Side-chain replacements in a nanobody designed against a Flavobacteriaceae PKD domain-containing protein

The target, a PKD domain-containing protein from Flavobacteriaceae: MKTAAKILLLFIVFFVTNSCTEEQIDSITNCWGQSSKVEIQYALDPLNAKKITYSVKYEGSGSLSYIIWTFGDGKTAGESLKVTHTYEAAGTYEVQADVTIVKDGENCTVTEKKTVKIN

The starting nanobody (VHH): QVQLQESGGGLVQPGGSLRLSCAASGSIFSLSGMGWYRQDPGKGRELVALIFSNGRTRYAGSVKGRFTISRDNAKNTVYLEMSSLKPEDTAVYYCNAVEILSPNSISAFWGQGTQVTVSS

Co-folded model of the target and the binder:
């Protein structure tokens, strides 16, 4: 089991046992609230149907620090708030953005996904 | 992949009641919490209520005492019981589910929304 999966399993058990501290619950709730302020946006290139520009709209009070993009075709990009990607084939892809937000010196990473169709 | 399906929205008079439902399906075993956000046209989504898998809840101040969130773990369904409804409760209500990876890292899933309109 990978380290991230072990950490997730520990948090599931922790929540089931109702032993979370109030501070941990507040931190989780604040990070959860950030996810409501994040939206993946995209624009298709008018000259190349396989070229698309992704960005993140953020309406929260923190700062976007960086984004890790996973394009659904096995390729990734990092540290770009706006990224242009060209797919090699038409298809339906799930793009994922791991969005890191900083507020009051604390980090919150929100993973968002969107399905796009490339012609 | 997690799919969320809302139901129960509609038109109701001030002072009335509604029950919203949200059924989760797909890769749901890792979900740590579910909840409701609402959105007026042209505005961001605002918290209404959250429920964690251990049953702990959180509410927006504007709905506390009027709305109740609950979860049926066997059906992977959350409910929002809304009473004493006011015109300012009019919004699109979005079901939301999260995978909590750590206190500082989450994966979020959203439903398509259901309209609630409170009007005479």
């Amino acid at each position: 089991m990978k380290t991230a999966a072990k950490i997730l399993l520990l948090f599931i058990v922790f929540f089931v046992t109702n032993s979370c501290t109030e501070e941990q619950i507040d931190s989780i709730t604040n990070c959860w609230g950030q996810s409501s302020k994040v939206e993946i946006q995209y624009a298709l290139d008018p000259l190349n149907a396989k070229k698309i520009t992704y960005s993140v709209k953020y309406e929260g009070s923190g700062s976007l620090s960086y984004i890790i993009w996973t394009f659904g075709d096995g390729k990734t990009a990092g540290e770009s708030l706006k990224v242009t990607h060209t797919y090699e084939a038409a298809g339906t892809y799930e793009v994922q953005a791991d969005v890191t937000i900083v507020k009051d010196g604390e980090n919150c990473t929100v993973t968002e996904k969107k399905t796009v169709k490339i012609n | 992949q997690v799919q969320l399906q809302e139901s129960g929205g509609g038109l109701v008079q001030p002072g009335g009641s509604l029950r919203l439902s949200c059924a989760a399906s797909g890769s749901i075993f890792s979900l740590s919490g579910m909840g409701w956000y609402r959105q007026d046209p042209g505005k961001g989504r605002e918290l209404v209520a959250l429920i964690f898998s251990n049953g702990r809840t959180r509410y927006a101040g504007s709905v506390k005492g009027r709305f109740t969130i609950s979860r049926d773990n066997a059906k992977n369904t959350v409910y929002l019981e809304m009473s004493s409804l006011k015109p300012e409760d009019t919004a699109v209500y979005y079901c939301n589910a999260v995978e909590i990876l750590s206190p500082n890292s989450i994966s979020a899933f959203w439903g398509q929304g259901t309209q609630v309109t409170v009007s005479s």

The site combined a mostly helical stretch of the target, carrying acidic E22 and D26 and hydrophobic I25, I28 and W32, with a strand running from N107 to K113. The nanobody's CDR2 faced the helical stretch, its CDR3 reached both parts, and a few framework residues sat near target W32, S36 and K37. Numbering is sequential along each chain and follows no antibody scheme.

All complexes here were modeled, and every outcome is a prediction drawn from them, with nothing measured. Each variant was made from the template, meaning the best design up to that point, and every replacement was in the binder.

1. L101K+S107L changed CDR3, where L101 had no consistent partner and S107 only grazed target T111. The variant scored above the starting design and became the template. K101 still made no lasting contact, while L107 lay against target T111 and K113. Leucine can cover a threonine methyl group and the hydrocarbon part of a lysine, which may explain the gain, although the replacements were not tested separately.

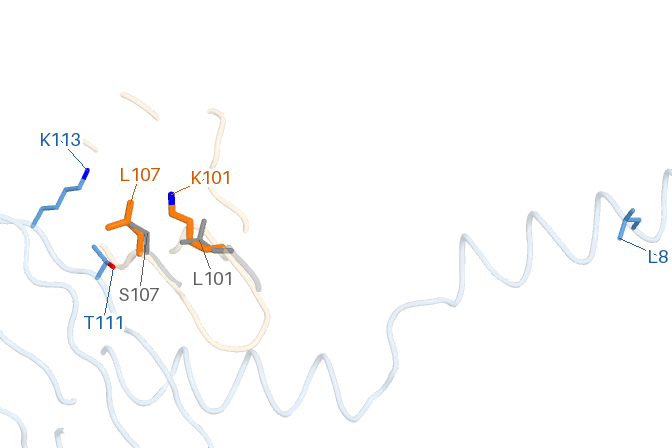
S107L and L101K with target L8, T111 and K113, showing old side chains in gray, new ones in orange and target residues in blue. The close-ups each come from a single predicted structure, whose polar contacts are dashed; the description keeps to bonds found in a majority of the models.

2. I51T+P103V replaced an isoleucine at the fringe of target W32 and a CDR3 proline that brushed target S27, I28 and C31. Predicted affinity was essentially unchanged, so the template stayed. T51 remained peripheral, and V103 settled against target Q24 and I28. That closer fit brought no evident benefit in this pairing.

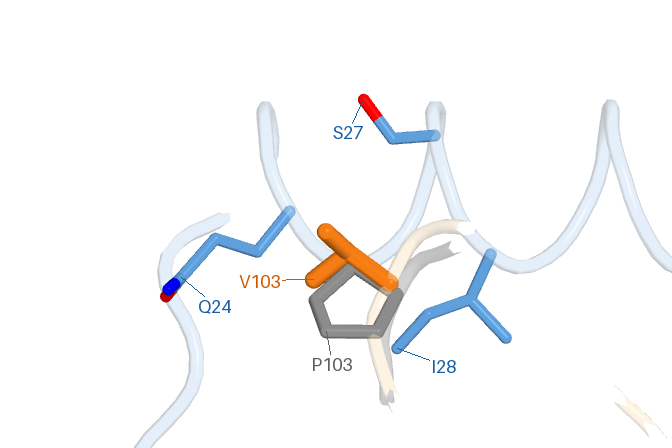
P103V near target Q24, S27 and I28, with the old binder laid onto the new pose.

3. G33S+F52L+S105G+I106R involved all three CDRs. G33 had skimmed target W32, and S105 target C31 and T109. F52 had rested on target I25, I28 and W32, while I106 contacted target C31, W32 and V110 and paired its backbone with T109 and T111. This variant ranked far worse and was dropped. It could not be placed reliably on the target. A charge in the hydrophobic seat of I106 and the loss of the F52 ring are both plausible causes.

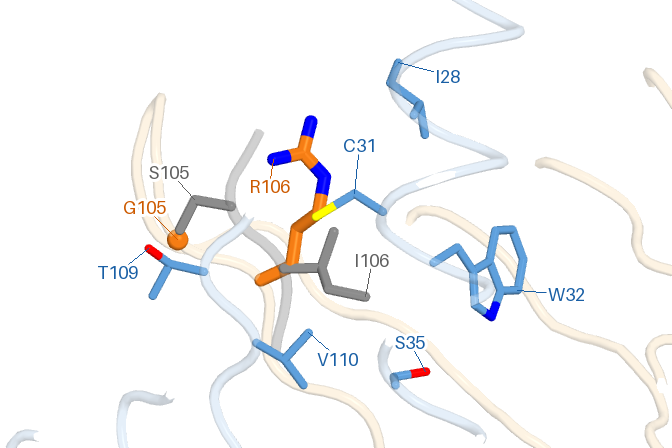
I106R and S105G with target I28, C31, W32 and V110, the variant laid onto the earlier design's pose.

4. N54G removed a CDR2 side chain that had no regular contact with the target. The variant scored about level with the template and was not kept. G54 found no partner either, consistent with a position that contributed little directly.

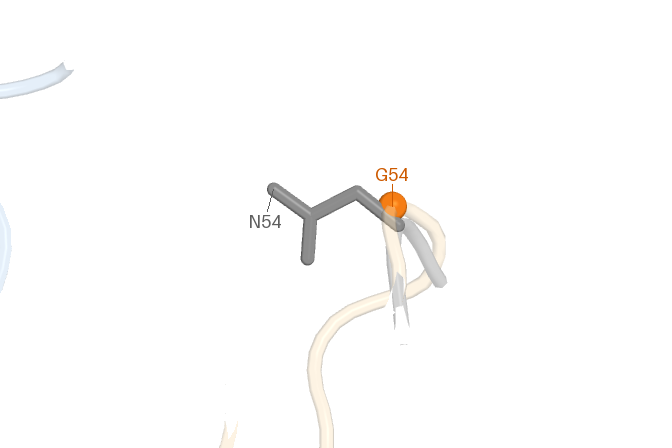
N54G, with no target residue close enough to be drawn.

5. N96Y+I106Q altered CDR3 residues that both leaned on target W32. N96 also hydrogen-bonded to that tryptophan, and I106 bridged from the target's helix to its strand. Predicted affinity decreased sharply, and the template was retained. No dependable binding geometry emerged. Tyrosine may have been too large for the asparagine's space, and glutamine too polar for the isoleucine's, but their effects could not be separated.

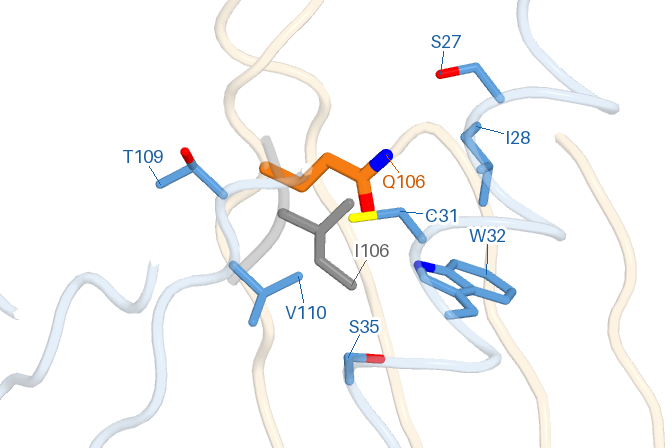
I106Q among target I28, C31, W32, T109 and V110.

6. I51T+N54G+K101R+P103V combined the replacements of variants 2 and 4 with an arginine at 101. In the template, N54 and K101 had no stable partners, I51 was marginal to target W32, and P103 lightly met target S27, I28 and C31. The combination was predicted to bind more tightly, and all four replacements were carried forward. R101 hydrogen-bonded to target T111 and V103 nestled against target Q24 and I28, while T51 and G54 stayed peripheral. Elsewhere, binder R56 gained a hydrogen bond to the target's C20 backbone, and binder I106 drew away from target C31. Since the other replacements had been neutral earlier, arginine's longer reach is an attractive explanation, though they may have worked together.

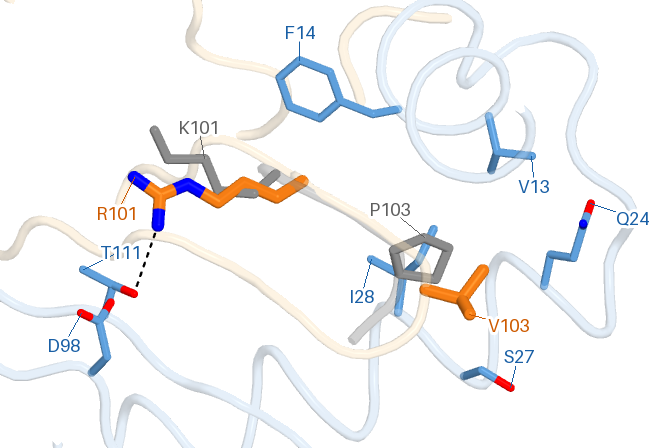
P103V and K101R with target Q24, S27, I28, D98 and T111.

7. S32W+N96Y enlarged a CDR1 serine that just reached target T17 and the asparagine that hydrogen-bonded to target W32. The pair scored far below the template and was discarded. Its position on the target was too uncertain to assign contacts. Both variants containing N96Y had now behaved this way, suggesting crowding beside the target's tryptophan, although the binder's own new tryptophan could also have interfered.

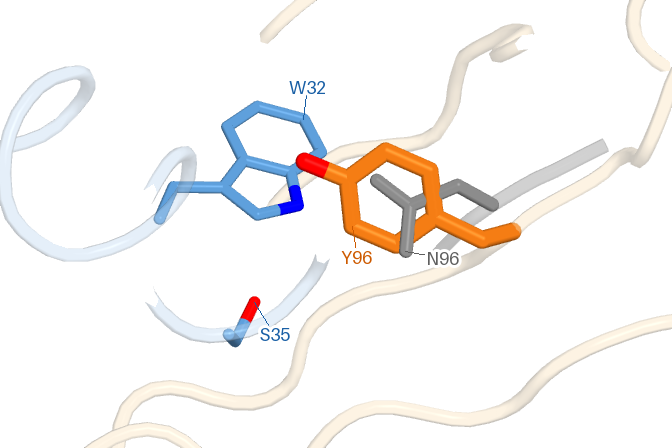
N96Y beside target W32 and S35.

8. R101H+A108K changed residues that hydrogen-bonded to target T111, R101 through its side chain and A108 through its backbone. The variant ranked much worse, leaving the template in place. K108 kept the backbone bond and added a salt bridge to target E112 and hydrogen bonds to the backbone of target S35 and V38. However, H101 no longer bonded to T111, binder I106 lost target V110, and framework W110 lost its contacts with target S35 and E112. The lysine seemed to win its partners at a neighbor's expense, so a new salt bridge was no guarantee of a net gain.

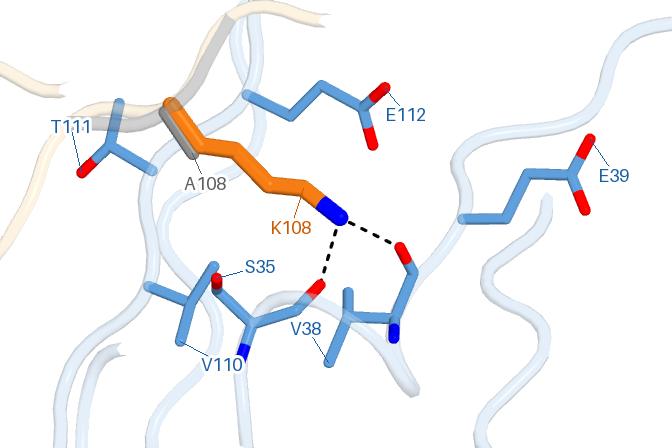
A108K with target S35, V38, V110, T111 and E112.

9. N104P replaced a CDR3 residue whose backbone paired with target T109. On its own, this caused a large decrease in predicted affinity, and it was rejected. P104 preserved that backbone bond and lay against target S27 and C31, while binder W110 again lost target S35 and E112. Proline restricts backbone geometry and may have shifted how the loop was seated, but the local contacts alone did not explain so large a drop.

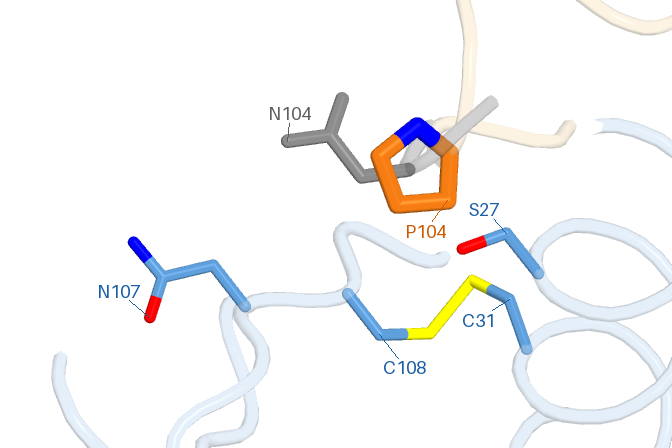
N104P with target S27, C31, N107 and C108.

10. V103P+L107R restored the original proline where valine had met target Q24 and I28, and replaced the leucine lying across target T111 and K113. The variant was predicted to bind far more weakly and was set aside. P103 made only glancing contact with I28. R107 kept the leucine's partners but brought a positive charge close to K113, and binder W110 lost its hydrogen bond to target E112. Charge repulsion and a looser fit on the helix could each have contributed.

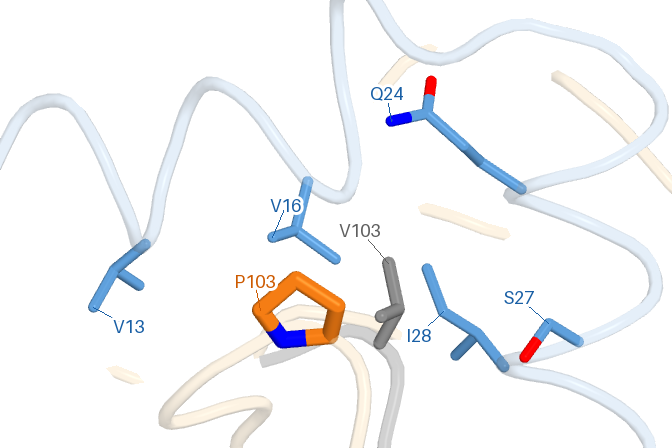
V103P near target Q24, S27 and I28.

11. R101K+A108N returned to the arginine and alanine that hydrogen-bonded to target T111. The result fell far below the template, which was kept. K101 scarcely reached T111. N108 held the backbone pairing and hydrogen-bonded to target S35 and E112, while binder W110 lost its contact with S35. As in variant 8, the cost could have come from losing the arginine, enlarging residue 108, or both.

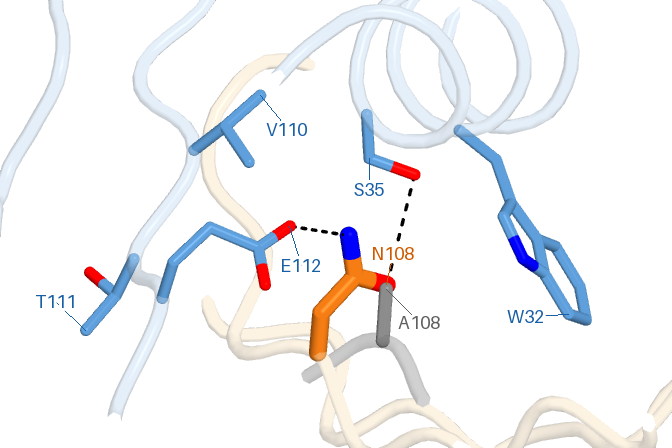
A108N with target W32, S35, V110, T111 and E112.

12. R56H+L107Q affected both parts of the site. R56 had formed a salt bridge with target E22, bonded to the backbone of target N18 and C20, and rested on target I25, while L107 had covered target T111 and K113. Predicted affinity decreased greatly, and neither replacement was adopted. H56 kept C20 and I25 but lost N18 and offered E22 only a hydrogen bond. Q107 contacted T111 alone, and binder W110 lost target S35 and E112. Weaker charge pairing and reduced nonpolar contact were both likely factors.

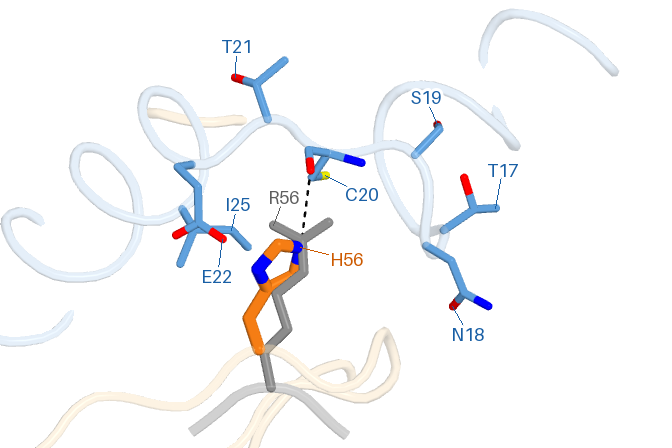
R56H with target N18, C20, E22 and I25.

13. G35E+I106Y replaced a CDR1 glycine at the edge of target W32 and the isoleucine that sat against target W32 and V110 while pairing with the strand. The variant ranked far worse and went no further. The modeling gave no trustworthy arrangement of the complex. Either a carboxylate or a bulky ring may have been hard to accommodate beside the target's tryptophan. Every variant that changed I106 fared similarly, though each carried other replacements too.

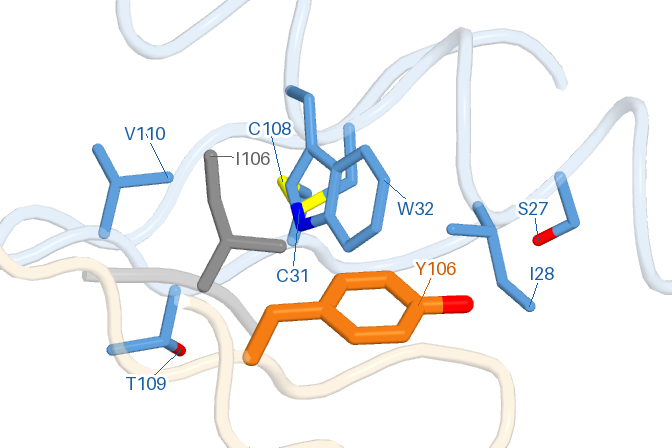
I106Y among target I28, C31, W32, T109 and V110.

14. V98S put a small polar side chain in place of a CDR3 valine that lay against target W32. This variant was predicted to bind more weakly, so valine stayed. S98 still contacted the tryptophan, but binder A108 lost its backbone bond to target T111, and binder W110 lost target S35 and E112. Serine probably gave the indole ring poorer nonpolar support, and new hydrogen bonds from binder R56 and R58 to the target backbone apparently did not compensate.

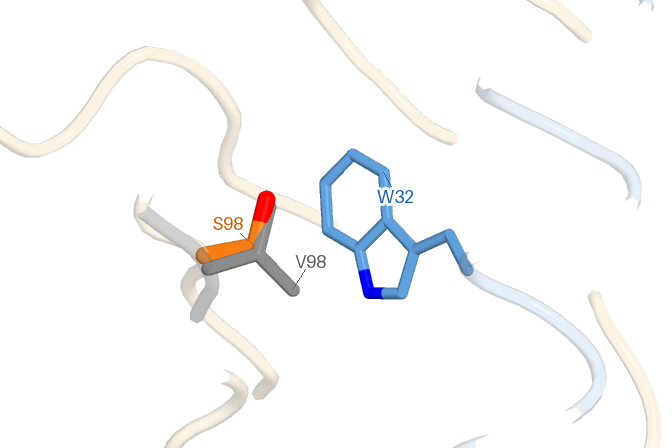
V98S beside target W32.

15. S32N changed the CDR1 serine that had faint contact with target T17. Predicted affinity increased, and this variant became the template. N32 itself had no persistent target contact, yet CDR2 engaged T17 more closely: binder F52 leaned on it, the S53 backbone hydrogen-bonded to it, and R56 bonded to its backbone. The benefit therefore appeared indirect, perhaps arising from a small adjustment of the neighboring loops.

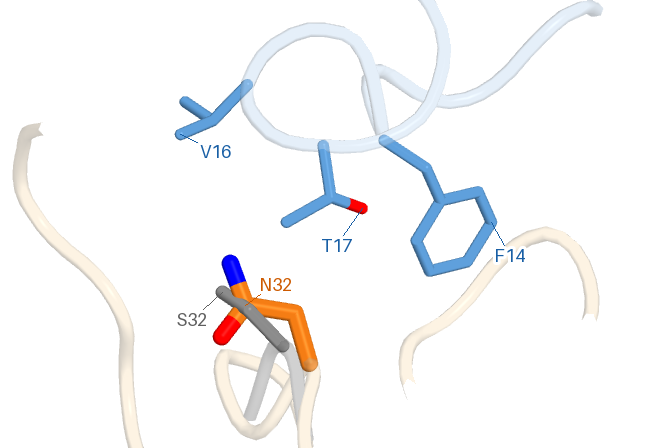
S32N with target F14, V16 and T17.

16. N96G removed the side chain that both rested on and hydrogen-bonded to target W32. The variant scored far below the template and was not retained. G96 hardly reached the tryptophan. Other contacts rearranged as well: despite some gains, binder F52 lost target I28, Y37 lost target S36, and R45 lost its bond to target K37. Together with the tyrosine variants, this suggested that asparagine supplied a particular combination of size and hydrogen bonding.

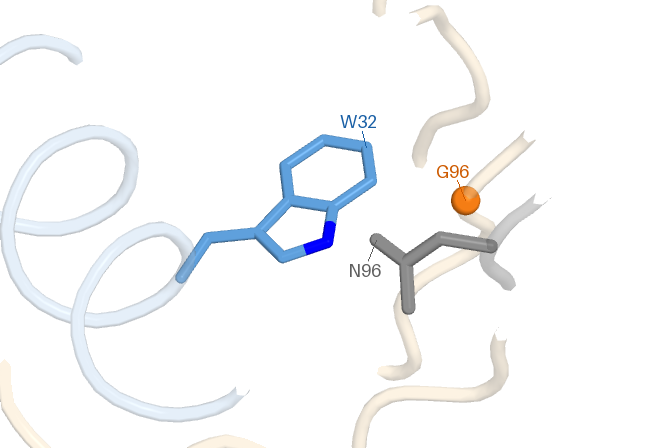
N96G beside target W32.

The best design overall was variant 15, which carried S32N+I51T+N54G+L101R+P103V+S107L relative to the start. It ranked far better than the starting nanobody, and its interface was modeled with confidence.

Its sequence: QVQLQESGGGLVQPGGSLRLSCAASGSIFSLNGMGWYRQDPGKGRELVALTFSGGRTRYAGSVKGRFTISRDNAKNTVYLEMSSLKPEDTAVYYCNAVEIRSVNSILAFWGQGTQVTVSS

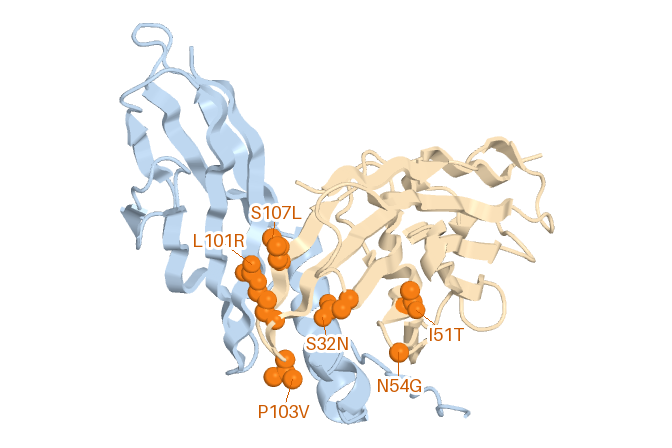
The whole final complex, with the target in pale blue, the binder in pale orange and the side chains that differ from the start as orange spheres.

The predictions favored, above all, a close-fitting surround for target W32. Binder Y37, L50, F52, V98 and I106 supplied aromatic and aliphatic surfaces, with N96 adding a compact hydrogen-bonding group. Single replacements supported keeping N96 and V98, whereas the case for F52 and I106 came from combined changes. Further along the helix, the favored designs placed nonpolar I100 and V103 against target I28, and arginines at 56 and 58 against the acidic patch of target E22 and D26.

On the strand, the predictions favored backbone pairing from binder 104, 106 and 108 to target T109 and T111. The best design also had an arginine at 101 reaching T111, a leucine at 107 over target T111 and K113, and a small alanine at 108 that seemed to leave room for framework W110. Asparagine at binder 32 helped without a steady contact of its own.

The models argued against proline at binder 104, glycine at 96 and serine at 98. With less certainty, they also disfavored bulk or charge beside target W32, a positive charge at binder 107, and larger side chains at binder 108, even when these made new contacts.